# Antibody Fv substitutions against a Spo0E family protein

The target is an aspartyl-phosphate phosphatase Spo0E family protein from a Bacillota bacterium, possibly a single domain of it.

Target sequence: MSINSVILEKLLEQITIARERMQLLWEKKGYTDHEVLAASIEVDHLLNEYDRVLLLMQERKSDLSGDKR

Starting Fv, with heavy (H:) and light (L:) chains each numbered sequentially: VH: QVQLVQSGAEVKKPGASVKVSCKASGYTFTDYLIHWVRQAPGQGLEYMGWIHPDSGNTNYAQKFQGRVTMTRDTSISTVYMEVRRLRSDDTAVYYCATLSVRAPVWGQGTLVTVSS VL: DIVMTQSPSSLSASVGDRVTITCRASQNILYDLHWYQHEPGKAPKLLIYAVRLLQGGVTSRFSGSGSGTDFTLTISTLQPEDFATYYCLQNYSPLKTFGGGTKVDIK

Folding the sequences together gives this model.
Amino acid sequence: MSINSVILEKLLEQITIARERMQLLWEKKGYTDHEVLAASIEVDHLLNEYDRVLLLMQERKSDLSGDKR
Amino acid sequence: QVQLVQSGAEVKKPGASVKVSCKASGYTFTDYLIHWVRQAPGQGLEYMGWIHPDSGNTNYAQKFQGRVTMTRDTSISTVYMEVRRLRSDDTAVYYCATLSVRAPVWGQGTLVTVSS
Amino acid sequence: DIVMTQSPSSLSASVGDRVTITCRASQNILYDLHWYQHEPGKAPKLLIYAVRLLQGGVTSRFSGSGSGTDFTLTISTLQPEDFATYYCLQNYSPLKTFGGGTKVDIK
Repeated sequence: MSINSVILEKLLEQITIARERMQLLWEKKGYTDHEVLAASIEVDHLLNEYDRVLLLMQERKSDLSGDKR
Repeated sequence: QVQLVQSGAEVKKPGASVKVSCKASGYTFTDYLIHWVRQAPGQGLEYMGWIHPDSGNTNYAQKFQGRVTMTRDTSISTVYMEVRRLRSDDTAVYYCATLSVRAPVWGQGTLVTVSS
Repeated sequence: DIVMTQSPSSLSASVGDRVTITCRASQNILYDLHWYQHEPGKAPKLLIYAVRLLQGGVTSRFSGSGSGTDFTLTISTLQPEDFATYYCLQNYSPLKTFGGGTKVDIK
């Protein structure tokens, strides 16, 4: 298992926990609450980081596959 | 450690109501939504809805809207799920659950039998 | 509602077999897909969350893959304790939805 695969799994765990916390806050306080908004932004940041690492893994695999070219 | 303990089996006639309790222990009662899921004989798991134990807010799956009421009593860390106007196809095992990855806990299930 | 279509509805397998179960969502649910094991007379048990993450205490014979709308649960080497019914669950929307289930029986 590559280091990037370990990083992706850690991020996915963090996203899942953050989303669960966001849902709990949202169902208590509503969409417009400041604390709900902050939780939603944290989920978005984690998703963006997951996508960035995933893209880097795809570029790395492409580079390895293209070593002949 | 989180535990959910449900009330005992019930036998009801069509048209009656049933109220199943689910008592939580081993955690802060308000830290998790409580979901209800049922399984009729020979059928799969069927999601019913949830209650937020702190606010009392609820959300019911469309099939159960108007027939199901979920409530809670925070002083005894207990949620309740009531199904009204029971039909024979409401015969099922009813589960309460956190559906949480942090504490994935299910109650033991409550068999509700609806028979004439 | 998000519909979860699970296949097959049942299968027969022998101890030692590799078993593959699929689940399809009616819309993109990202990675908010969980897998449960359900034995008759017991409460359901979480096996895998977020598509591929193994719940603590669950054997590594279970694995998950997929993304978006198409998801797979794999049991690499089926054991006697694995004969049960398996369900996917979408956790993307406020109201959750289970797949129809896959019963894994002894051949």

All structures and binding changes are computational predictions, unconfirmed by measurement.

## H:Leu33Tyr

Under H:Leu33Tyr, predicted binding is greatly impaired relative to the template, the best design so far (here the starting Fv). The CDR-H1 leucine packs against target Gln23 and Leu24. The variant cannot be placed reliably, suggesting that a ring is too bulky here.

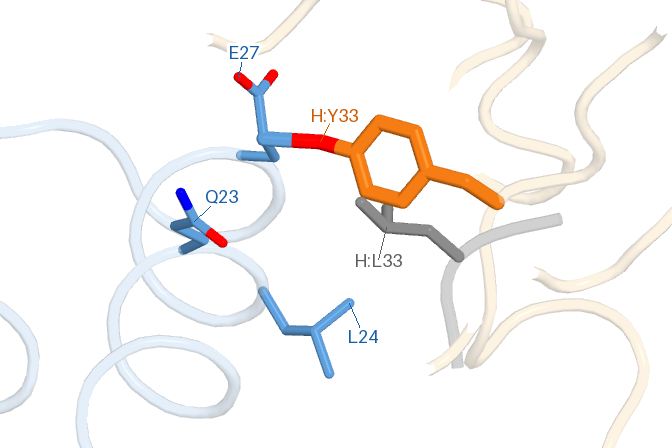
H:Leu33Tyr beside target Gln23, Leu24 and Glu27, with the old side chain gray, the new one orange and the target blue. Each close-up shows one of several predicted models, with close polar atoms joined by dashes; the description keeps to bonds found in a majority of the models.

## L:Leu53Tyr

For L:Leu53Tyr, the predicted result is a large loss of binding. This CDR-L2 leucine rests on target Glu9, Leu12 and Glu13, along one helical face. Tyrosine yields no dependable model and perhaps cannot fit that surface.

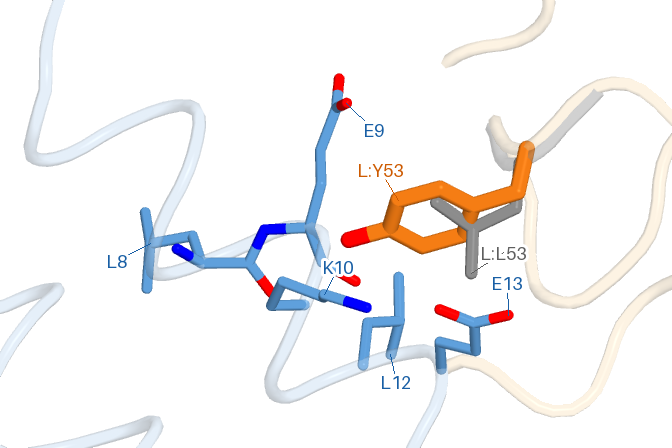
L:Leu53Tyr overlaid on the template's pose, near target Glu9, Leu12 and Glu13.

## H:Leu33Phe and L:Leu53Tyr

Carrying H:Leu33Phe and L:Leu53Tyr, the Fv is predicted to bind far worse than the template. Both packing leucines become aromatic, and the pose is uncertain. L:Leu53Tyr is already damaging alone, so the phenylalanine's effect is unresolved.

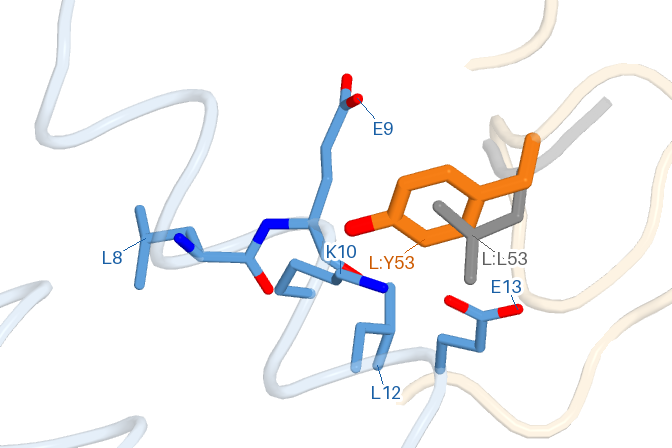
L:Leu53Tyr superimposed on the template's pose, beside target Glu9, Leu12 and Glu13.

## H:Asp31Glu and L:Tyr92Glu

With H:Asp31Glu and L:Tyr92Glu, predicted binding is down. H:Asp31 only grazes target Leu24, while L:Tyr92 in CDR-L3 hydrogen-bonds through its backbone to target Arg19. Glutamate could in principle keep that bond, but no trustworthy pose emerges to explain the loss.

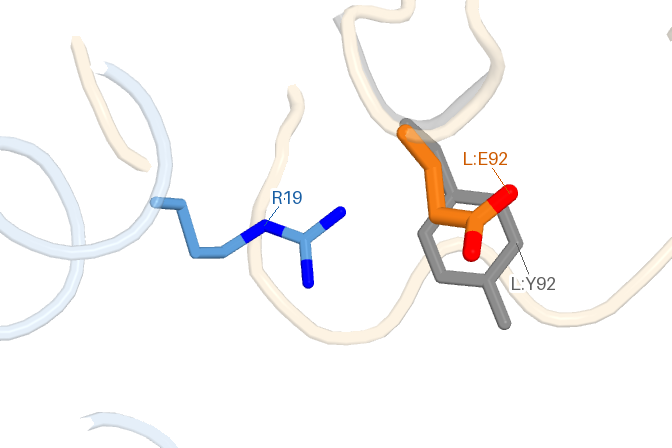
L:Tyr92Glu near target Arg19.

## H:Asp31Gly and L:Tyr31Thr

The H:Asp31Gly, L:Tyr31Thr variant is expected to bind less tightly than the template. Glycine, like aspartate, hardly reaches target Leu24. In CDR-L1, tyrosine covers target Leu12 and Leu47, whereas threonine keeps only Leu12. Either reduced packing or glycine's flexibility could contribute.

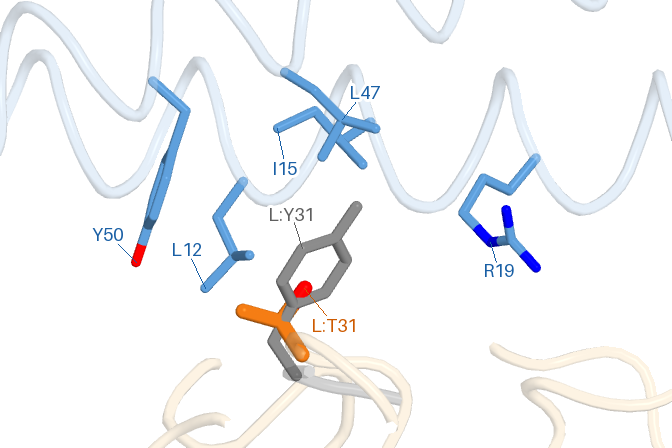
L:Tyr31Thr with target Leu12, Leu47 and Tyr50.

## H:Tyr32His and H:Ser100Pro

Predicted binding under H:Tyr32His and H:Ser100Pro is preserved. Histidine gives up a marginal contact with target Leu24, and proline in CDR-H3 removes serine's hydrogen bond to target Glu20. New packing of L:Tyr49 on target Glu13 may compensate. The template is retained.

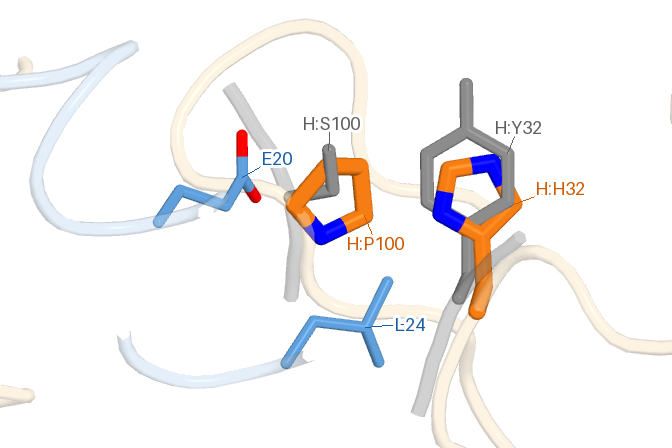
H:Ser100Pro and H:Tyr32His with target Glu20 and Leu24.

## H:Leu33Val

H:Leu33Val gives a predicted gain in binding over the template. Valine leaves target Gln23 and Leu24 to pack against Glu27, and H:Trp50 gains contact with target Trp26. The shorter side chain probably lets the heavy chain settle better against the helix. This design becomes the template.

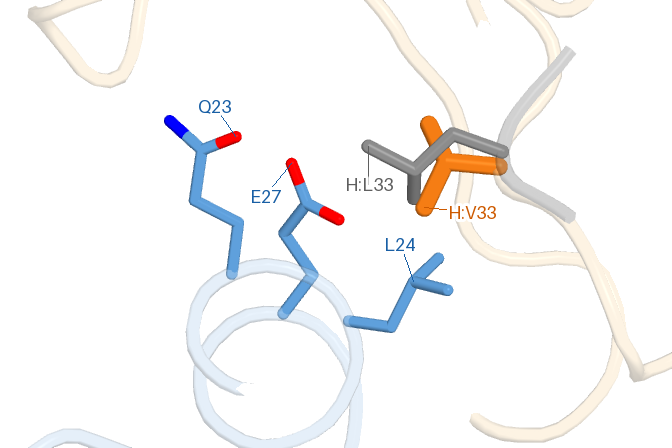
H:Leu33Val among target Gln23, Leu24 and Glu27.

## H:Trp50Tyr and H:Arg102Lys

Carrying H:Trp50Tyr and H:Arg102Lys, the Fv binds worse than the template in the prediction. The CDR-H2 tryptophan spans target Trp26 and Glu27, but the smaller tyrosine reaches only Glu27. Lysine in CDR-H3 loses arginine's packing on target Ile17 and merely brushes Glu20. Either loss could matter.

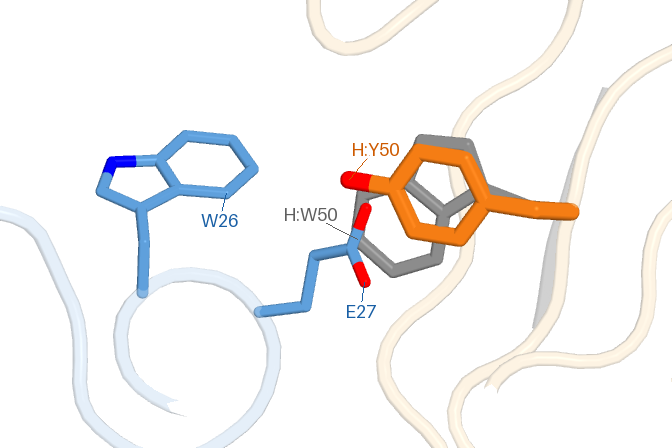
H:Trp50Tyr beside target Trp26 and Glu27.

## L:Leu53Phe and L:Tyr92Met

For L:Leu53Phe with L:Tyr92Met, predicted binding is sharply down. The original residues contact target Glu9, Leu12 and Glu13, and Arg19, respectively; the variant has no reliable pose. This fits poor tolerance of rings at L:53, although methionine may share responsibility.

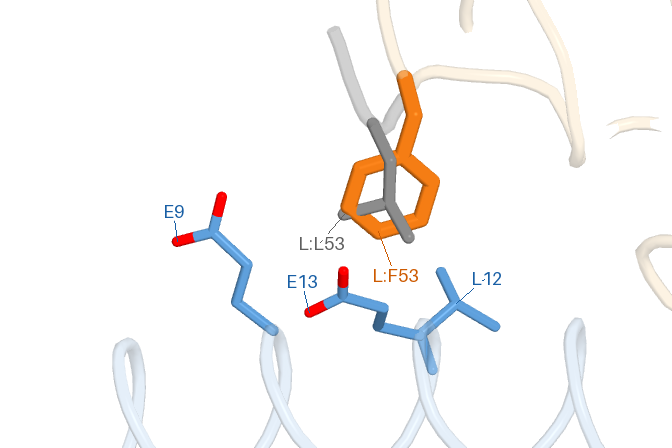
L:Leu53Phe near target Glu9, Leu12 and Glu13.

## H:His52Asn

Taken alone, H:His52Asn is expected to make binding much weaker. The CDR-H2 histidine packs against target Glu27 and Lys28, which asparagine scarcely meets. H:Trp50 also loses target Trp26, and L:Tyr31 loses target Leu47. Although H:Asp54 and L:Tyr92 gain contacts, the imidazole ring appears important for seating the Fv.

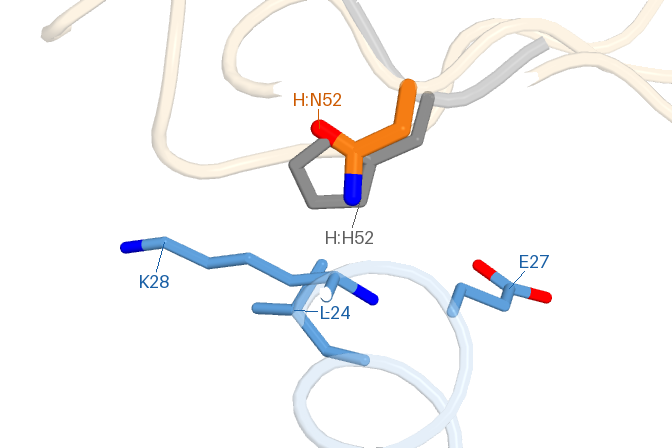
H:His52Asn with target Leu24, Glu27 and Lys28.

## H:Val33Ser and L:Lys96Arg

Predicted binding under H:Val33Ser and L:Lys96Arg is improved. Serine replaces packing on target Glu27 with a hydrogen bond, and H:Ser55 gains one to that residue's backbone. In CDR-L3, a faint lysine contact with target Gln23 becomes a faint arginine contact with Glu27. A small donor plausibly suits the glutamate, but neither substitution is isolated. Both enter the template.

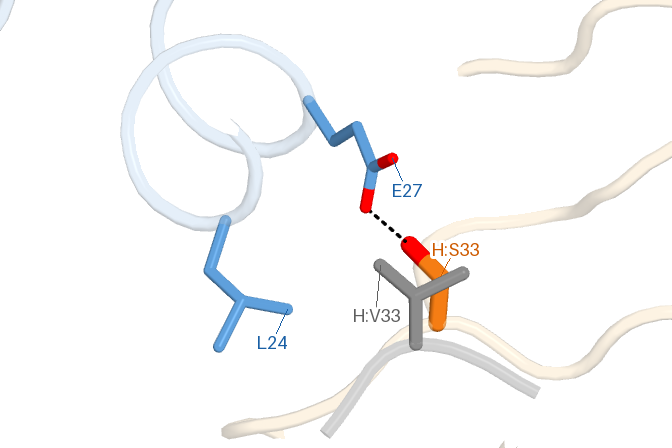
H:Val33Ser beside target Leu24 and Glu27.

## L:Arg52Lys and L:Tyr92Arg

For L:Arg52Lys with L:Tyr92Arg, the predicted result is parity with the template, which stays. Lysine in CDR-L2 keeps target Leu12 but loses the packing and salt bridge with Glu9. L:Arg92 preserves the backbone bond to target Arg19 while bringing like charges close, at no evident net cost.

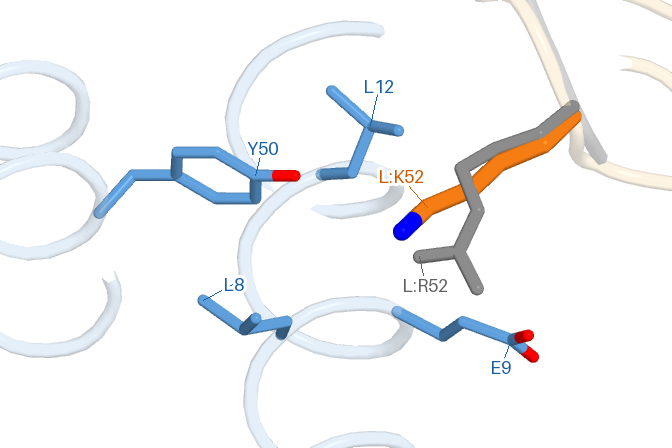
L:Arg52Lys with target Glu9, Leu12 and Tyr50.

## L:Tyr31Phe

Carrying L:Tyr31Phe, the Fv is predicted to bind like the template and does not replace it. Both rings cover target Leu12, Leu47 and Tyr50, so the hydroxyl seems dispensable. L:Arg52 trades packing on target Glu9 for a hydrogen bond to Tyr50.

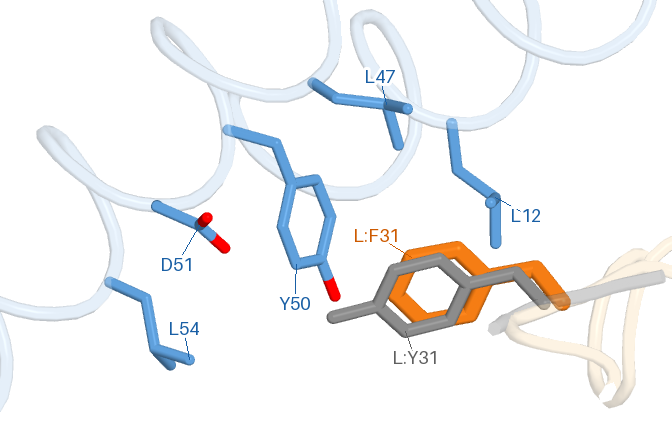
L:Tyr31Phe against target Leu12, Leu47 and Tyr50.

## H:Ser55Pro and L:Arg52Met

With H:Ser55Pro and L:Arg52Met, predicted binding is flat. Proline in CDR-H2 keeps target Lys28 but loses the bond to the Glu27 backbone. Methionine keeps target Leu12 but not Glu9, again suggesting that this salt bridge adds little. Neither is adopted.

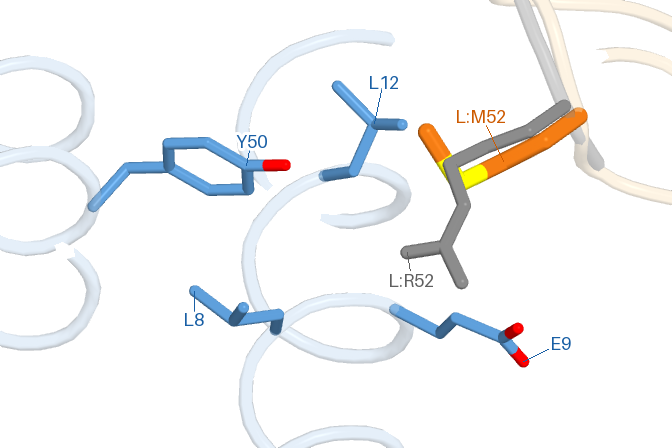
L:Arg52Met near target Glu9, Leu12 and Tyr50.

## L:Leu30Asp and L:Asn91Lys

The L:Leu30Asp, L:Asn91Lys variant is expected to bind about as tightly as the template, which remains. Aspartate in CDR-L1 firms up contact with target Leu47 and adds a backbone bond to Arg19. Lysine in CDR-L3 forms a salt bridge with target Glu20 and keeps the backbone bond to Gln23, losing asparagine's other bonds to Gln23 and Arg19. L:Asp32 gains a bond to target Gln23 and L:Tyr92 loses its bond to Arg19, so the exchanges may cancel.

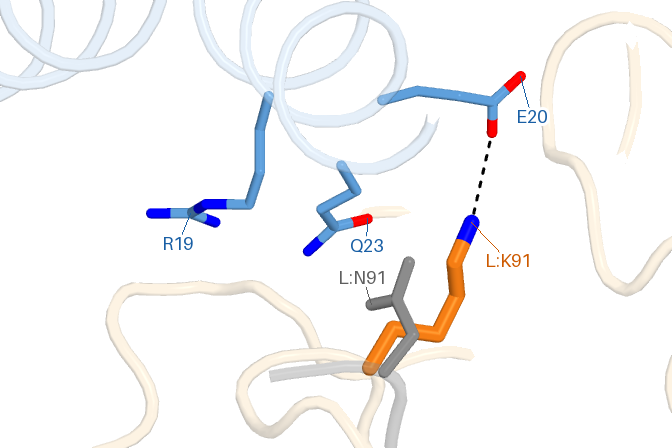
L:Asn91Lys with target Arg19, Glu20 and Gln23.

## H:Ser55Glu

Predicted binding under H:Ser55Glu is preserved, and the template stands. Serine's bond to the target Glu27 backbone disappears, and glutamate only skims target Lys28, forming no salt bridge despite their opposite charges. This position appears permissive.

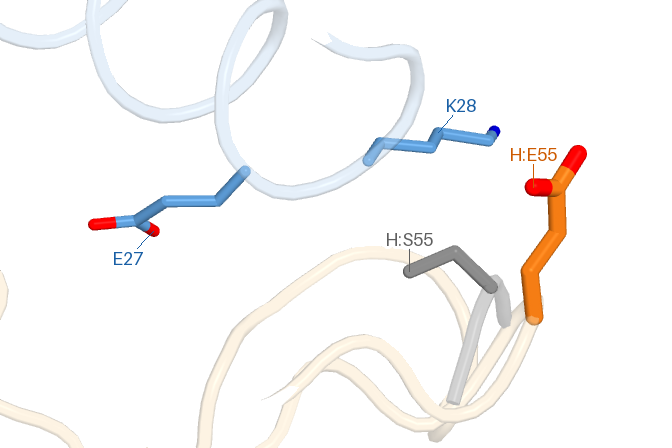
H:Ser55Glu beside target Glu27 and Lys28.

## H:Ser33Leu and L:Leu53Ile

H:Ser33Leu with L:Leu53Ile gives a large predicted loss of binding. Isoleucine retains target Glu9, Leu12 and Glu13. H:Leu33 returns to target Gln23 and Leu24, abandoning the Glu27 bond. H:His52 and H:Arg102 regain starting contacts, but H:Tyr32, H:Trp50 and L:Tyr31 lose target Leu24, Trp26 and Leu47, respectively. This reversal points to bulk at H:33, without excluding a cost from isoleucine.

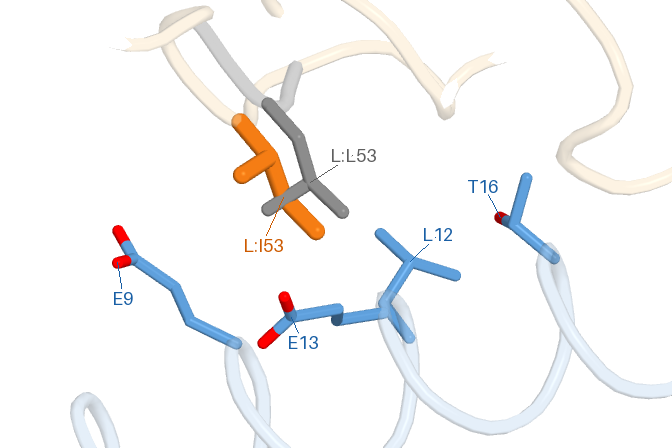
L:Leu53Ile with target Glu9, Leu12, Glu13 and Thr16.

## H:Tyr32Phe and L:Tyr31Asn

Carrying H:Tyr32Phe and L:Tyr31Asn, the Fv is modelled to bind like the template, and neither is kept. Phenylalanine maintains packing on target Leu24. Asparagine keeps target Leu12 but loses Leu47 and Tyr50, while L:Arg52 releases target Glu9. The L:31 ring thus seems inessential here, and the contacts do not explain why the earlier threonine design fares worse.

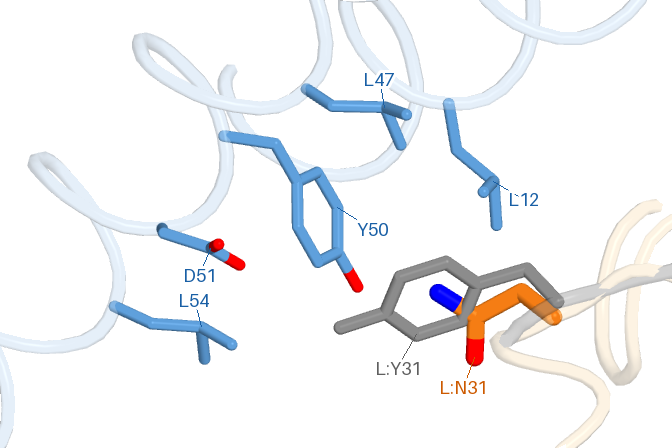
L:Tyr31Asn near target Leu12, Leu47 and Tyr50.

## Final design and target preferences

The best design carries H:Leu33Ser, reached through valine, and L:Lys96Arg. It has a confidently modelled interface and is predicted to bind far better than the starting Fv.

Final sequence: VH: QVQLVQSGAEVKKPGASVKVSCKASGYTFTDYSIHWVRQAPGQGLEYMGWIHPDSGNTNYAQKFQGRVTMTRDTSISTVYMEVRRLRSDDTAVYYCATLSVRAPVWGQGTLVTVSS VL: DIVMTQSPSSLSASVGDRVTITCRASQNILYDLHWYQHEPGKAPKLLIYAVRLLQGGVTSRFSGSGSGTDFTLTISTLQPEDFATYYCLQNYSPLRTFGGGTKVDIK

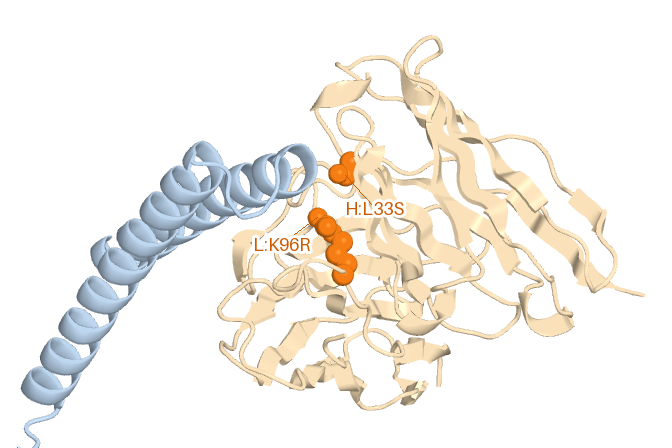
The final complex, with the target pale blue, the Fv pale orange and side chains differing from the start as orange spheres.

The predictions favor a small residue at H:33 facing target Glu27: valine or, alongside L:Arg96, hydrogen-bonding serine. They favor histidine at H:52 against target Glu27 and Lys28, and leucine at L:53 against target Glu9, Leu12 and Glu13. H:Trp50 on target Trp26 and H:Arg102 on target Ile17 are also worth keeping, though tested only together. Salt bridges from H:Asp54 to target Lys28 and L:Asp32 to target Arg19 persist, but their importance is untested.

H:32, H:55, H:100 and L:52 appear tolerant, and extra charge pairing brings no evident benefit. The predictions argue against leucine or aromatic bulk at H:33, rings at L:53 and asparagine at H:52.